# Minibinder mutants against a transporter

The binder covers a patch of the target, a transporter, made up of helices, the loop between them and some nearby strands. The target sequence may represent just one domain of the protein.

Target sequence: MDRGIITISENGTVIMPTAPVWMTQQEMCDAFNVFGCDIRKAVRAIYKNMELLESDTMCYIRQDNGISYDVYSLEMVIAVAFKLRTKECMAFRKFVMGELYAASRKEPLYLFFSPAAYSRKGNNC

Starting minibinder, 80 residues: GREIADSDAEFAIPRDDGYRYVLIKVKGRPARIYRLPYDNSPTIDASKLEPVDEADVPFDPARWGDDDDLPDVDLPLLPQ

The two are predicted to dock like this:
Amino acid sequence: MDRGIITISENGTVIMPTAPVWMTQQEMCDAFNVFGCDIRKAVRAIYKNMELLESDTMCYIRQDNGISYDVYSLEMVIAVAFKLRTKECMAFRKFVMGELYAASRKEPLYLFFSPAAYSRKGNNC
Amino acid sequence: GREIADSDAEFAIPRDDGYRYVLIKVKGRPARIYRLPYDNSPTIDASKLEPVDEADVPFDPARWGDDDDLPDVDLPLLPQ
């Protein structure tokens, strides 16, 4: 499965992937320039407070060697960025809000919700 | 090779260093810092780990926080 991975350069440039975003904790650490404990604490708080549902925002990938690892959806990546204080997180938040604002101004939008974007359980990717 | 999920380690990826640093708790041993060449692998290849003294990391190790949440891994051959 090709996973979309967001990267944020040192100058704050956000590079969005073309594939659907599914990122590991390590990939979020690299993007946001934080340590793994920062990511784990943020994810734990988000799920504990029911800000997002685990079934909607997490799945696991099984490698050929039998090892599985967790990946998190774009919603979780965005939520984590709002809990952290690095310049990379600030740049990402600004980028996300700018893209949403730009989309809302360019043409009339009819909101289109896709239920397939919200899984009730973690899925094997 | 032996693989460790990234959720089983505390890690840091210093910019421009070329390494991924990991804090790993081997069952029955205190947590220890290792490093391996950074790549895009979603898991940690234990055969590439080399131990690193806390004084030699290019970041403030106090930022790791407490290792209470770190699960034990069953890799008794990993160097101490």

All structures, and all verdicts on whether a mutation strengthens, weakens or preserves binding, are computed rather than measured. Each mutant is made from and compared with the incumbent, the best design so far. Residues belong to the binder unless marked as the target's.

## 1. Glu10 to Phe, Tyr38 to Lys

For this binder, Glu10 to Phe with Tyr38 to Lys is predicted to be roughly binding-neutral. One loop position trades an acid for an aromatic ring, and another trades a ring for a positive charge. Neither the start nor the mutant can be placed reliably on the target, so contacts offer no explanation. The start remains the incumbent.

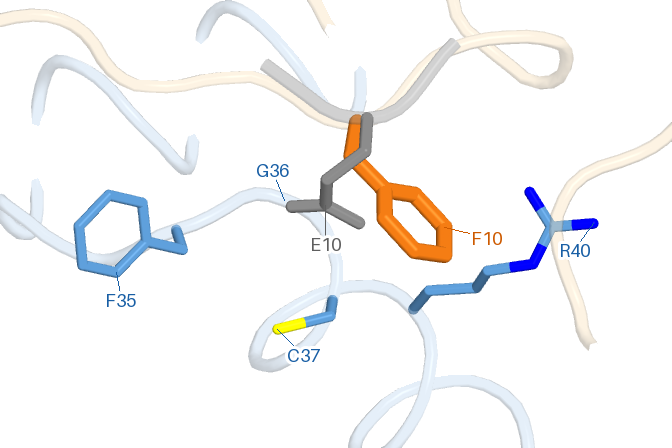
Glu10 to Phe, with the old side chain in gray, the new one in orange, and target Phe35, Gly36, Cys37 and Arg40 in blue. In every panel, a dashed line is a polar contact in that particular model; some don't hold up in repeat predictions, and the text doesn't count them.

## 2. Glu3 to Leu, Trp64 to Phe

In the mutant with Glu3 to Leu and Trp64 to Phe, predicted binding is far stronger than in the incumbent. The binder now has a defined placement, with loop residue Leu3 against target Ile67 and loop residue Phe64 grazing target Phe35 and Cys37. Leucine plausibly suits a nonpolar neighbor better than glutamate does, but either mutation could account for the gain. Both carry forward.

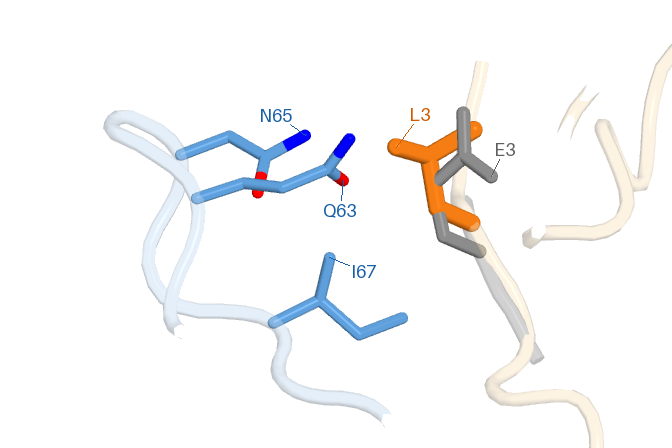
Glu3 to Leu, shown with target Gln63, Asn65 and Ile67.

## 3. Ile13 to Glu, Asp60 to Ser

Changing Ile13 to Glu and Asp60 to Ser greatly reduces predicted affinity. Ile13 lies along the target loop at Asn33, Val34 and Phe35. Glutamate keeps only the nonpolar partners, probably a poor setting for a charge. Ser60, also in a loop, loses the aspartate's faint contact with target Phe35, and Pro14 shifts from target Cys29 toward target Asp30. The incumbent stays.

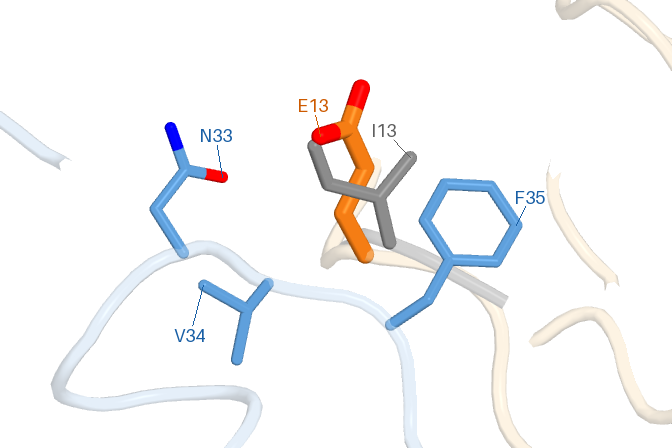
Ile13 to Glu, shown with target Asn33, Val34 and Phe35.

## 4. Ala5 to Thr, Ala12 to Gly

For this binder, Ala5 to Thr with Ala12 to Gly is predicted to help binding. Loop position 5 moves from Ile67 to Tyr69 along a target strand. Ala12 rests on target Phe35, whereas Gly12 only skims target Val34, Phe35 and Gly36. Asp6 gains contact with target Gln25, and Glu10 leaves target Gly36. Threonine's extra bulk or glycine's flexibility may let the loop settle better. Both mutations are kept.

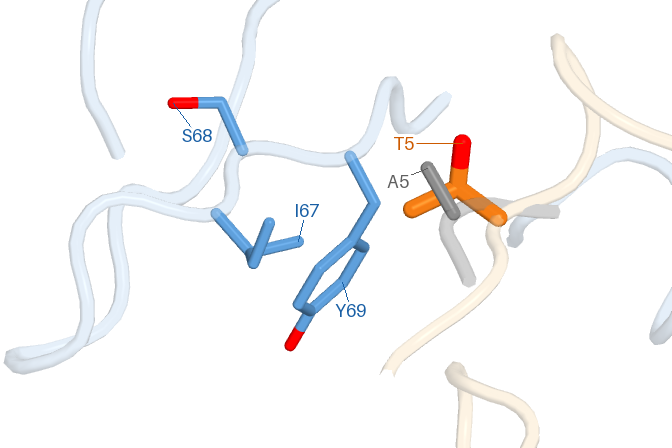
Ala5 to Thr, shown with target Ile67, Ser68 and Tyr69.

## 5. Ile13 to Val, Ser41 to Glu

With Ile13 to Val and Ser41 to Glu, modelled binding is weaker than in the incumbent. Valine keeps isoleucine's partners, and loop position 41 keeps its backbone hydrogen bond to target Gln26. However, Arg20 loses its hydrogen bond to that glutamine, and Pro14 trades target Asn33 for target Asp30. The cost may lie in these indirect shifts or in valine's smaller surface. Neither mutation is kept.

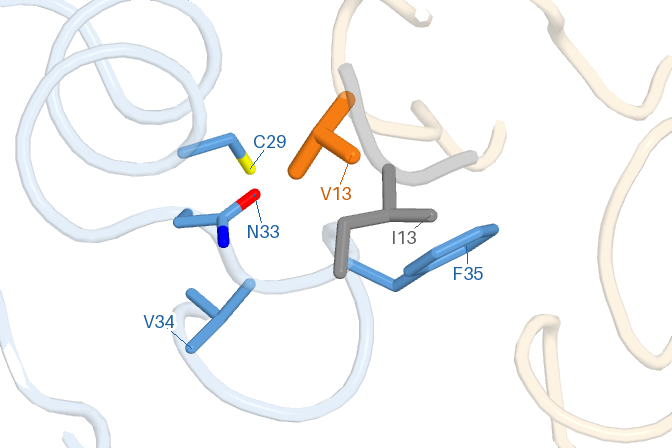
Ile13 to Val, shown with target Cys29, Asn33, Val34 and Phe35.

## 6. Phe11 to Tyr, Arg63 to Glu

The Phe11 to Tyr and Arg63 to Glu substitutions sharply reduce computed affinity. Like phenylalanine, Tyr11 leans on target Gln26 and forms a backbone-to-backbone hydrogen bond with target Gly36. Loop position 63 still meets target Phe35 but loses its salt bridge to target Asp38. Setting an acid near that aspartate is a likely penalty, though the tyrosine hydroxyl may add another. The incumbent stands.

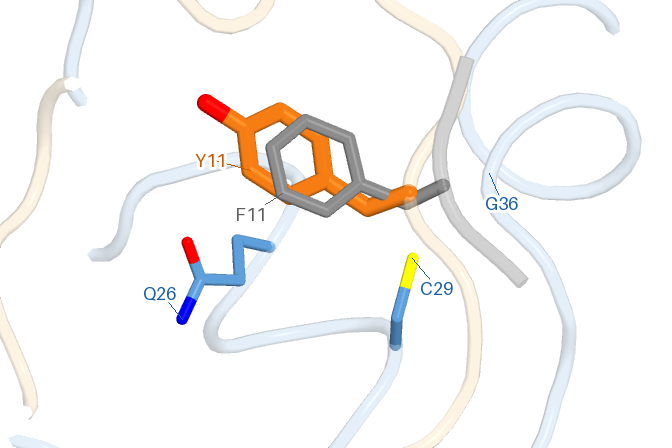
Phe11 to Tyr, shown with target Gln26, Cys29 and Gly36.

## 7. Glu10 to Met, Tyr38 to Lys

For this binder, Glu10 to Met with Tyr38 to Lys is expected to help binding. Position 10 gives up a salt bridge with target Arg40 and instead lays a flexible, nonpolar chain against target Cys37 and Arg40. Lys38 only brushes target Asp30, which the tyrosine both rests on and hydrogen-bonds.

Elsewhere, the Ser7 backbone gains a hydrogen bond to target Arg40, Thr5 returns to target Ile67, and Asp6 loses contacts at target Gln25 and Gln26. The new packing may outweigh the lost polar bonds, but the two effects cannot be separated. Both mutations carry forward.

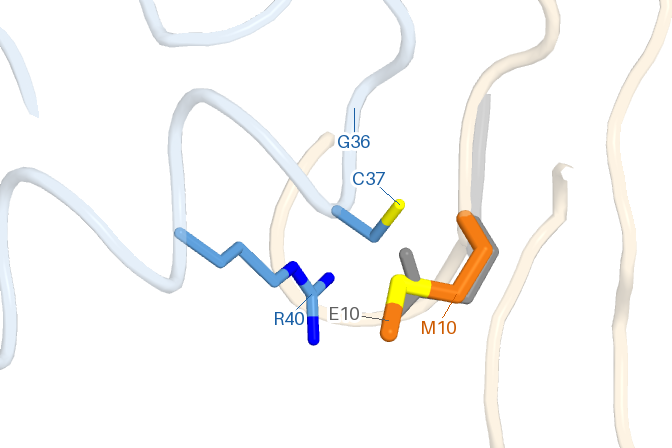
Glu10 to Met, shown with target Gly36, Cys37 and Arg40.

## 8. Met10 to Asp, Pro14 to Phe

In the mutant with Met10 to Asp and Pro14 to Phe, predicted binding is far weaker than in the incumbent. Beforehand, Met10 meets target Cys37 and Arg40, and Pro14 fits against target Cys29 and Asn33. Afterward, the binder has no dependable placement. Aspartate may be too short to replace methionine, or the loop may need proline's compact, rigid ring. Both mutations are dropped.

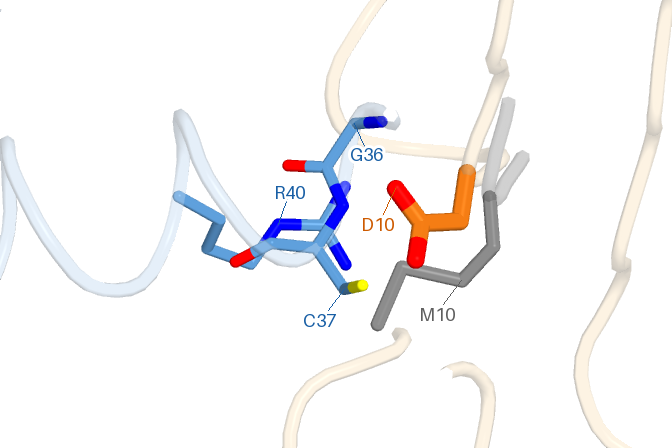
Met10 to Asp, shown with target Gly36, Cys37 and Arg40.

## 9. Phe11 to Tyr, Ser41 to Asp

Changing Phe11 to Tyr and Ser41 to Asp greatly lowers predicted affinity. Both original residues engage target Gln26, so an added hydroxyl and a new charge could disturb the same spot. The mutant's position on the target is too uncertain to check this idea, and the incumbent is unchanged.

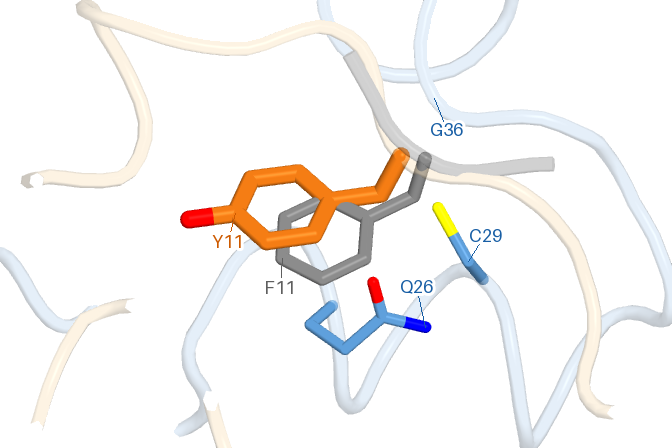
Phe11 to Tyr, shown with target Gln26, Cys29 and Gly36.

## 10. Phe11 to Arg, Phe59 to Pro

For this binder, Phe11 to Arg with Phe59 to Pro is predicted to hinder binding severely. The mutations remove the aromatic rings that sit against target Gln26 and Phe35, respectively, and no trustworthy complex emerges. Lost packing is a plausible cause, and proline may also restrict its loop. Neither is retained.

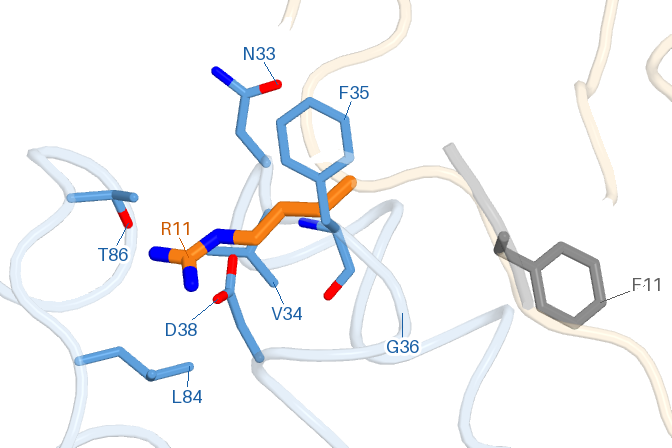
Phe11 to Arg, with the mutant laid onto the earlier design's pose and target residues including Asn33, Val34, Phe35, Gly36 and Asp38.

## 11. Ile13 to Thr, Asp69 to Glu

With Ile13 to Thr and Asp69 to Glu, computed binding is much weaker than in the incumbent. Thr13 hydrogen-bonds to target Asp30 but gives up isoleucine's packing on target Asn33, Val34 and Phe35. Loop position 69 keeps its salt bridge with target Arg44. This points toward position 13, where a polar bond seems a poor exchange for nonpolar contact. The incumbent stays.

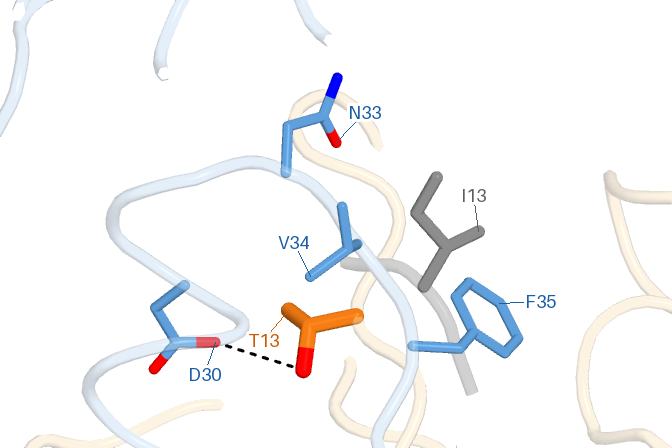
Ile13 to Thr, shown with target Asp30, Asn33, Val34 and Phe35.

## 12. Leu3 to Glu, Arg63 to Glu

The Leu3 to Glu and Arg63 to Glu substitutions strongly reduce modelled affinity. Glu3 still reaches target Ile67 but brings a charge to that nonpolar side chain, and Thr5 loses contact there. Glu63 again stays on target Phe35 without the salt bridge to target Asp38. Both mutations may contribute, and neither is kept.

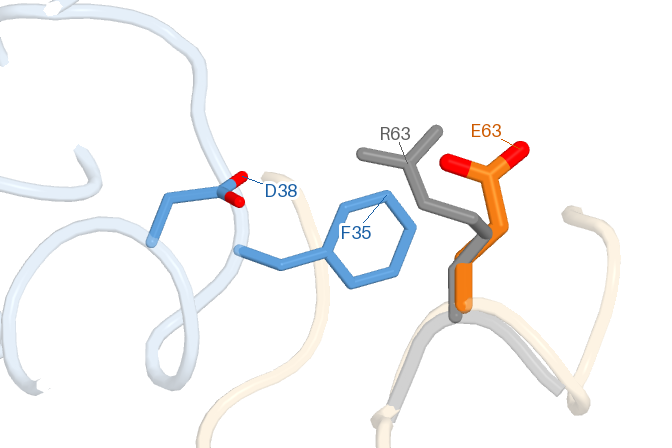
Arg63 to Glu, shown with target Phe35 and Asp38.

## 13. Asp6 to Ala, Phe59 to Pro

For this binder, Asp6 to Ala with Phe59 to Pro is expected to hinder binding greatly. The side chain of loop residue Asp6 hydrogen-bonds to the backbone of target Gln25, which alanine's methyl group cannot do. Proline again removes the aromatic partner of target Phe35. With no reliable placement for the mutant, the share of each loss is unclear. The incumbent holds.

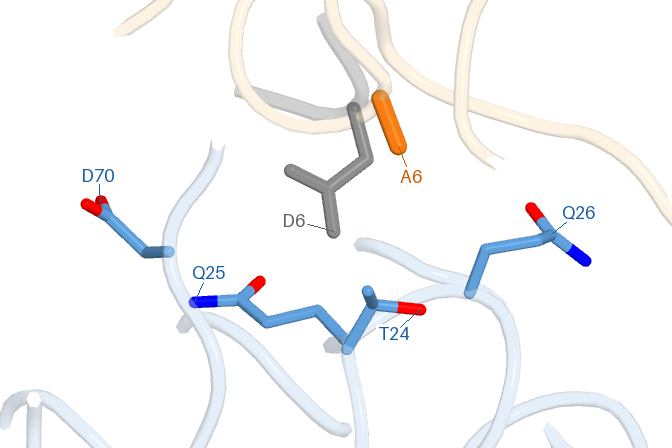
Asp6 to Ala, shown with target Thr24, Gln25, Gln26 and Asp70.

## 14. Ser7 to Asp, Arg63 to Glu

In the mutant with Ser7 to Asp and Arg63 to Glu, predicted binding is weaker than in the incumbent. Loop position 7 loses its backbone hydrogen bond to target Arg40 and puts a negative charge near target Asp70. The salt bridge from position 63 to target Asp38 disappears again. The drop is milder than in the earlier Glu63 mutants, suggesting that the accompanying mutation also matters. Neither change carries forward.

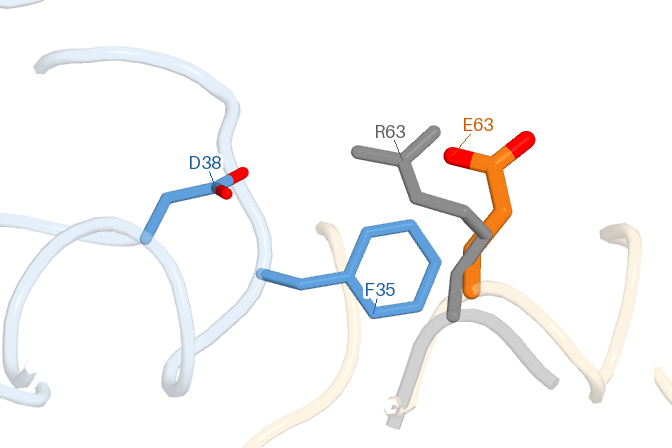
Arg63 to Glu, shown with target Phe35 and Asp38.

## 15. Phe11 to Leu, Pro14 to Leu

Changing Phe11 to Leu and Pro14 to Leu sharply lowers predicted affinity. Leu11 preserves the backbone bond with target Gly36 and touches target Gln25, Gln26 and Cys29. Leu14 makes no lasting contact, abandoning target Cys29 and Asn33, and Arg63 loses its salt bridge. The loss of proline may reshape the loop, although a cost at position 11 cannot be excluded. Both are dropped.

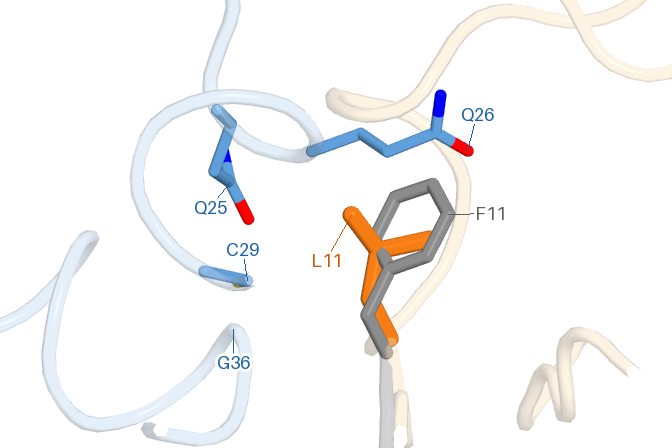
Phe11 to Leu, shown with target Gln25, Gln26, Cys29 and Gly36.

## 16. Leu3 to Thr, Met10 to Glu

For this binder, Leu3 to Thr with Met10 to Glu is computed to be about binding-neutral. Thr3 stays against target Ile67 and adds a hydrogen bond to target Asn65. Glu10 keeps contact with target Cys37, hydrogen-bonds to its backbone and restores the salt bridge with target Arg40. These polar bonds may offset the reduced nonpolar surface. The incumbent is retained.

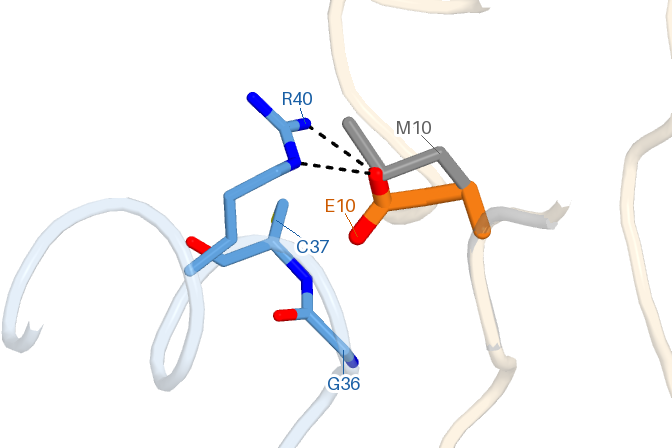
Met10 to Glu, shown with target Gly36, Cys37 and Arg40.

## 17. Met10 to Trp, Phe64 to Val

With Met10 to Trp and Phe64 to Val, modelled binding is far weaker than in the incumbent. Trp10 keeps methionine's partners and adds target Gly36, while Val64 grazes target Phe35 and Cys37 as phenylalanine does. Thr5 loses target Ile67 and Ser7 loses target Arg40, but the same happens in the neutral mutant 16. The contacts therefore do not explain the drop. Neither mutation is kept.

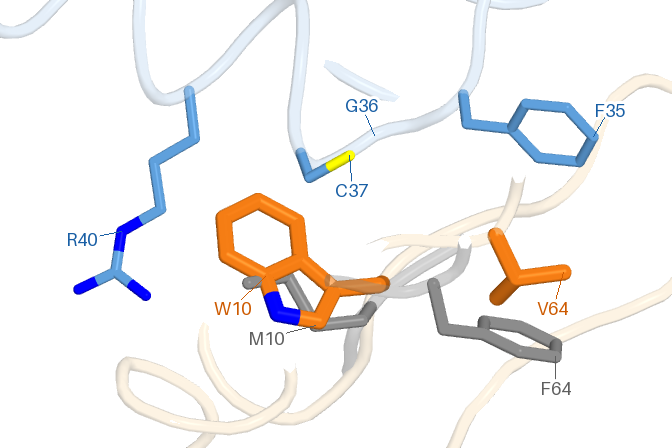
Met10 to Trp and Phe64 to Val, shown with target Phe35, Gly36, Cys37 and Arg40.

## The resulting design

Mutant 7 is the best overall and is predicted to bind far better than the start. It carries Glu3 to Leu, Ala5 to Thr, Glu10 to Met, Ala12 to Gly, Tyr38 to Lys and Trp64 to Phe. Its interface is modelled with confidence.

Final sequence: GRLITDSDAMFGIPRDDGYRYVLIKVKGRPARIYRLPKDNSPTIDASKLEPVDEADVPFDPARFGDDDDLPDVDLPLLPQ

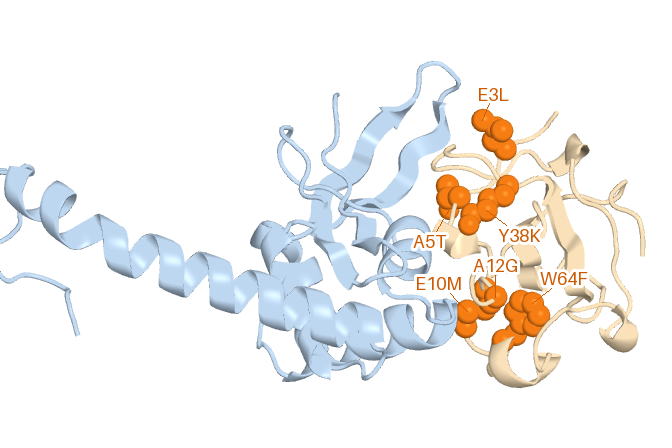
The whole final complex, with the target in pale blue, the binder in pale orange and side chains that differ from the start as orange spheres.

## What this target wants from a binder

The predictions favor a binder loop running along target Asn33 to Cys37, with nonpolar side chains around target Phe35. Ile13 and Phe59 supply that packing, compact Pro14 fits target Cys29 and Asn33, and Phe11 covers target Gln26 while pairing backbones with target Gly36. Position 3 suits uncharged leucine or threonine against target Ile67. Position 10 suits a flexible chain that reaches target Cys37 and Arg40, either methionine or glutamate.

Around this center, the favored design matches charges: Arg63 with target Asp38, strand residue Arg20 (never varied) with target Asp30, and Asp69 with target Arg44. Asp6 hydrogen-bonds to the backbone of target Gln25, and the binder backbone at positions 6, 7 and 9 holds target Arg40.

Because the mutations come in pairs, the firmest warnings are those that recur. The predictions disfavor reversing the charge at position 63, making position 13 smaller or polar, replacing Phe11 or Pro14, and placing an acid at 41 or proline at 59.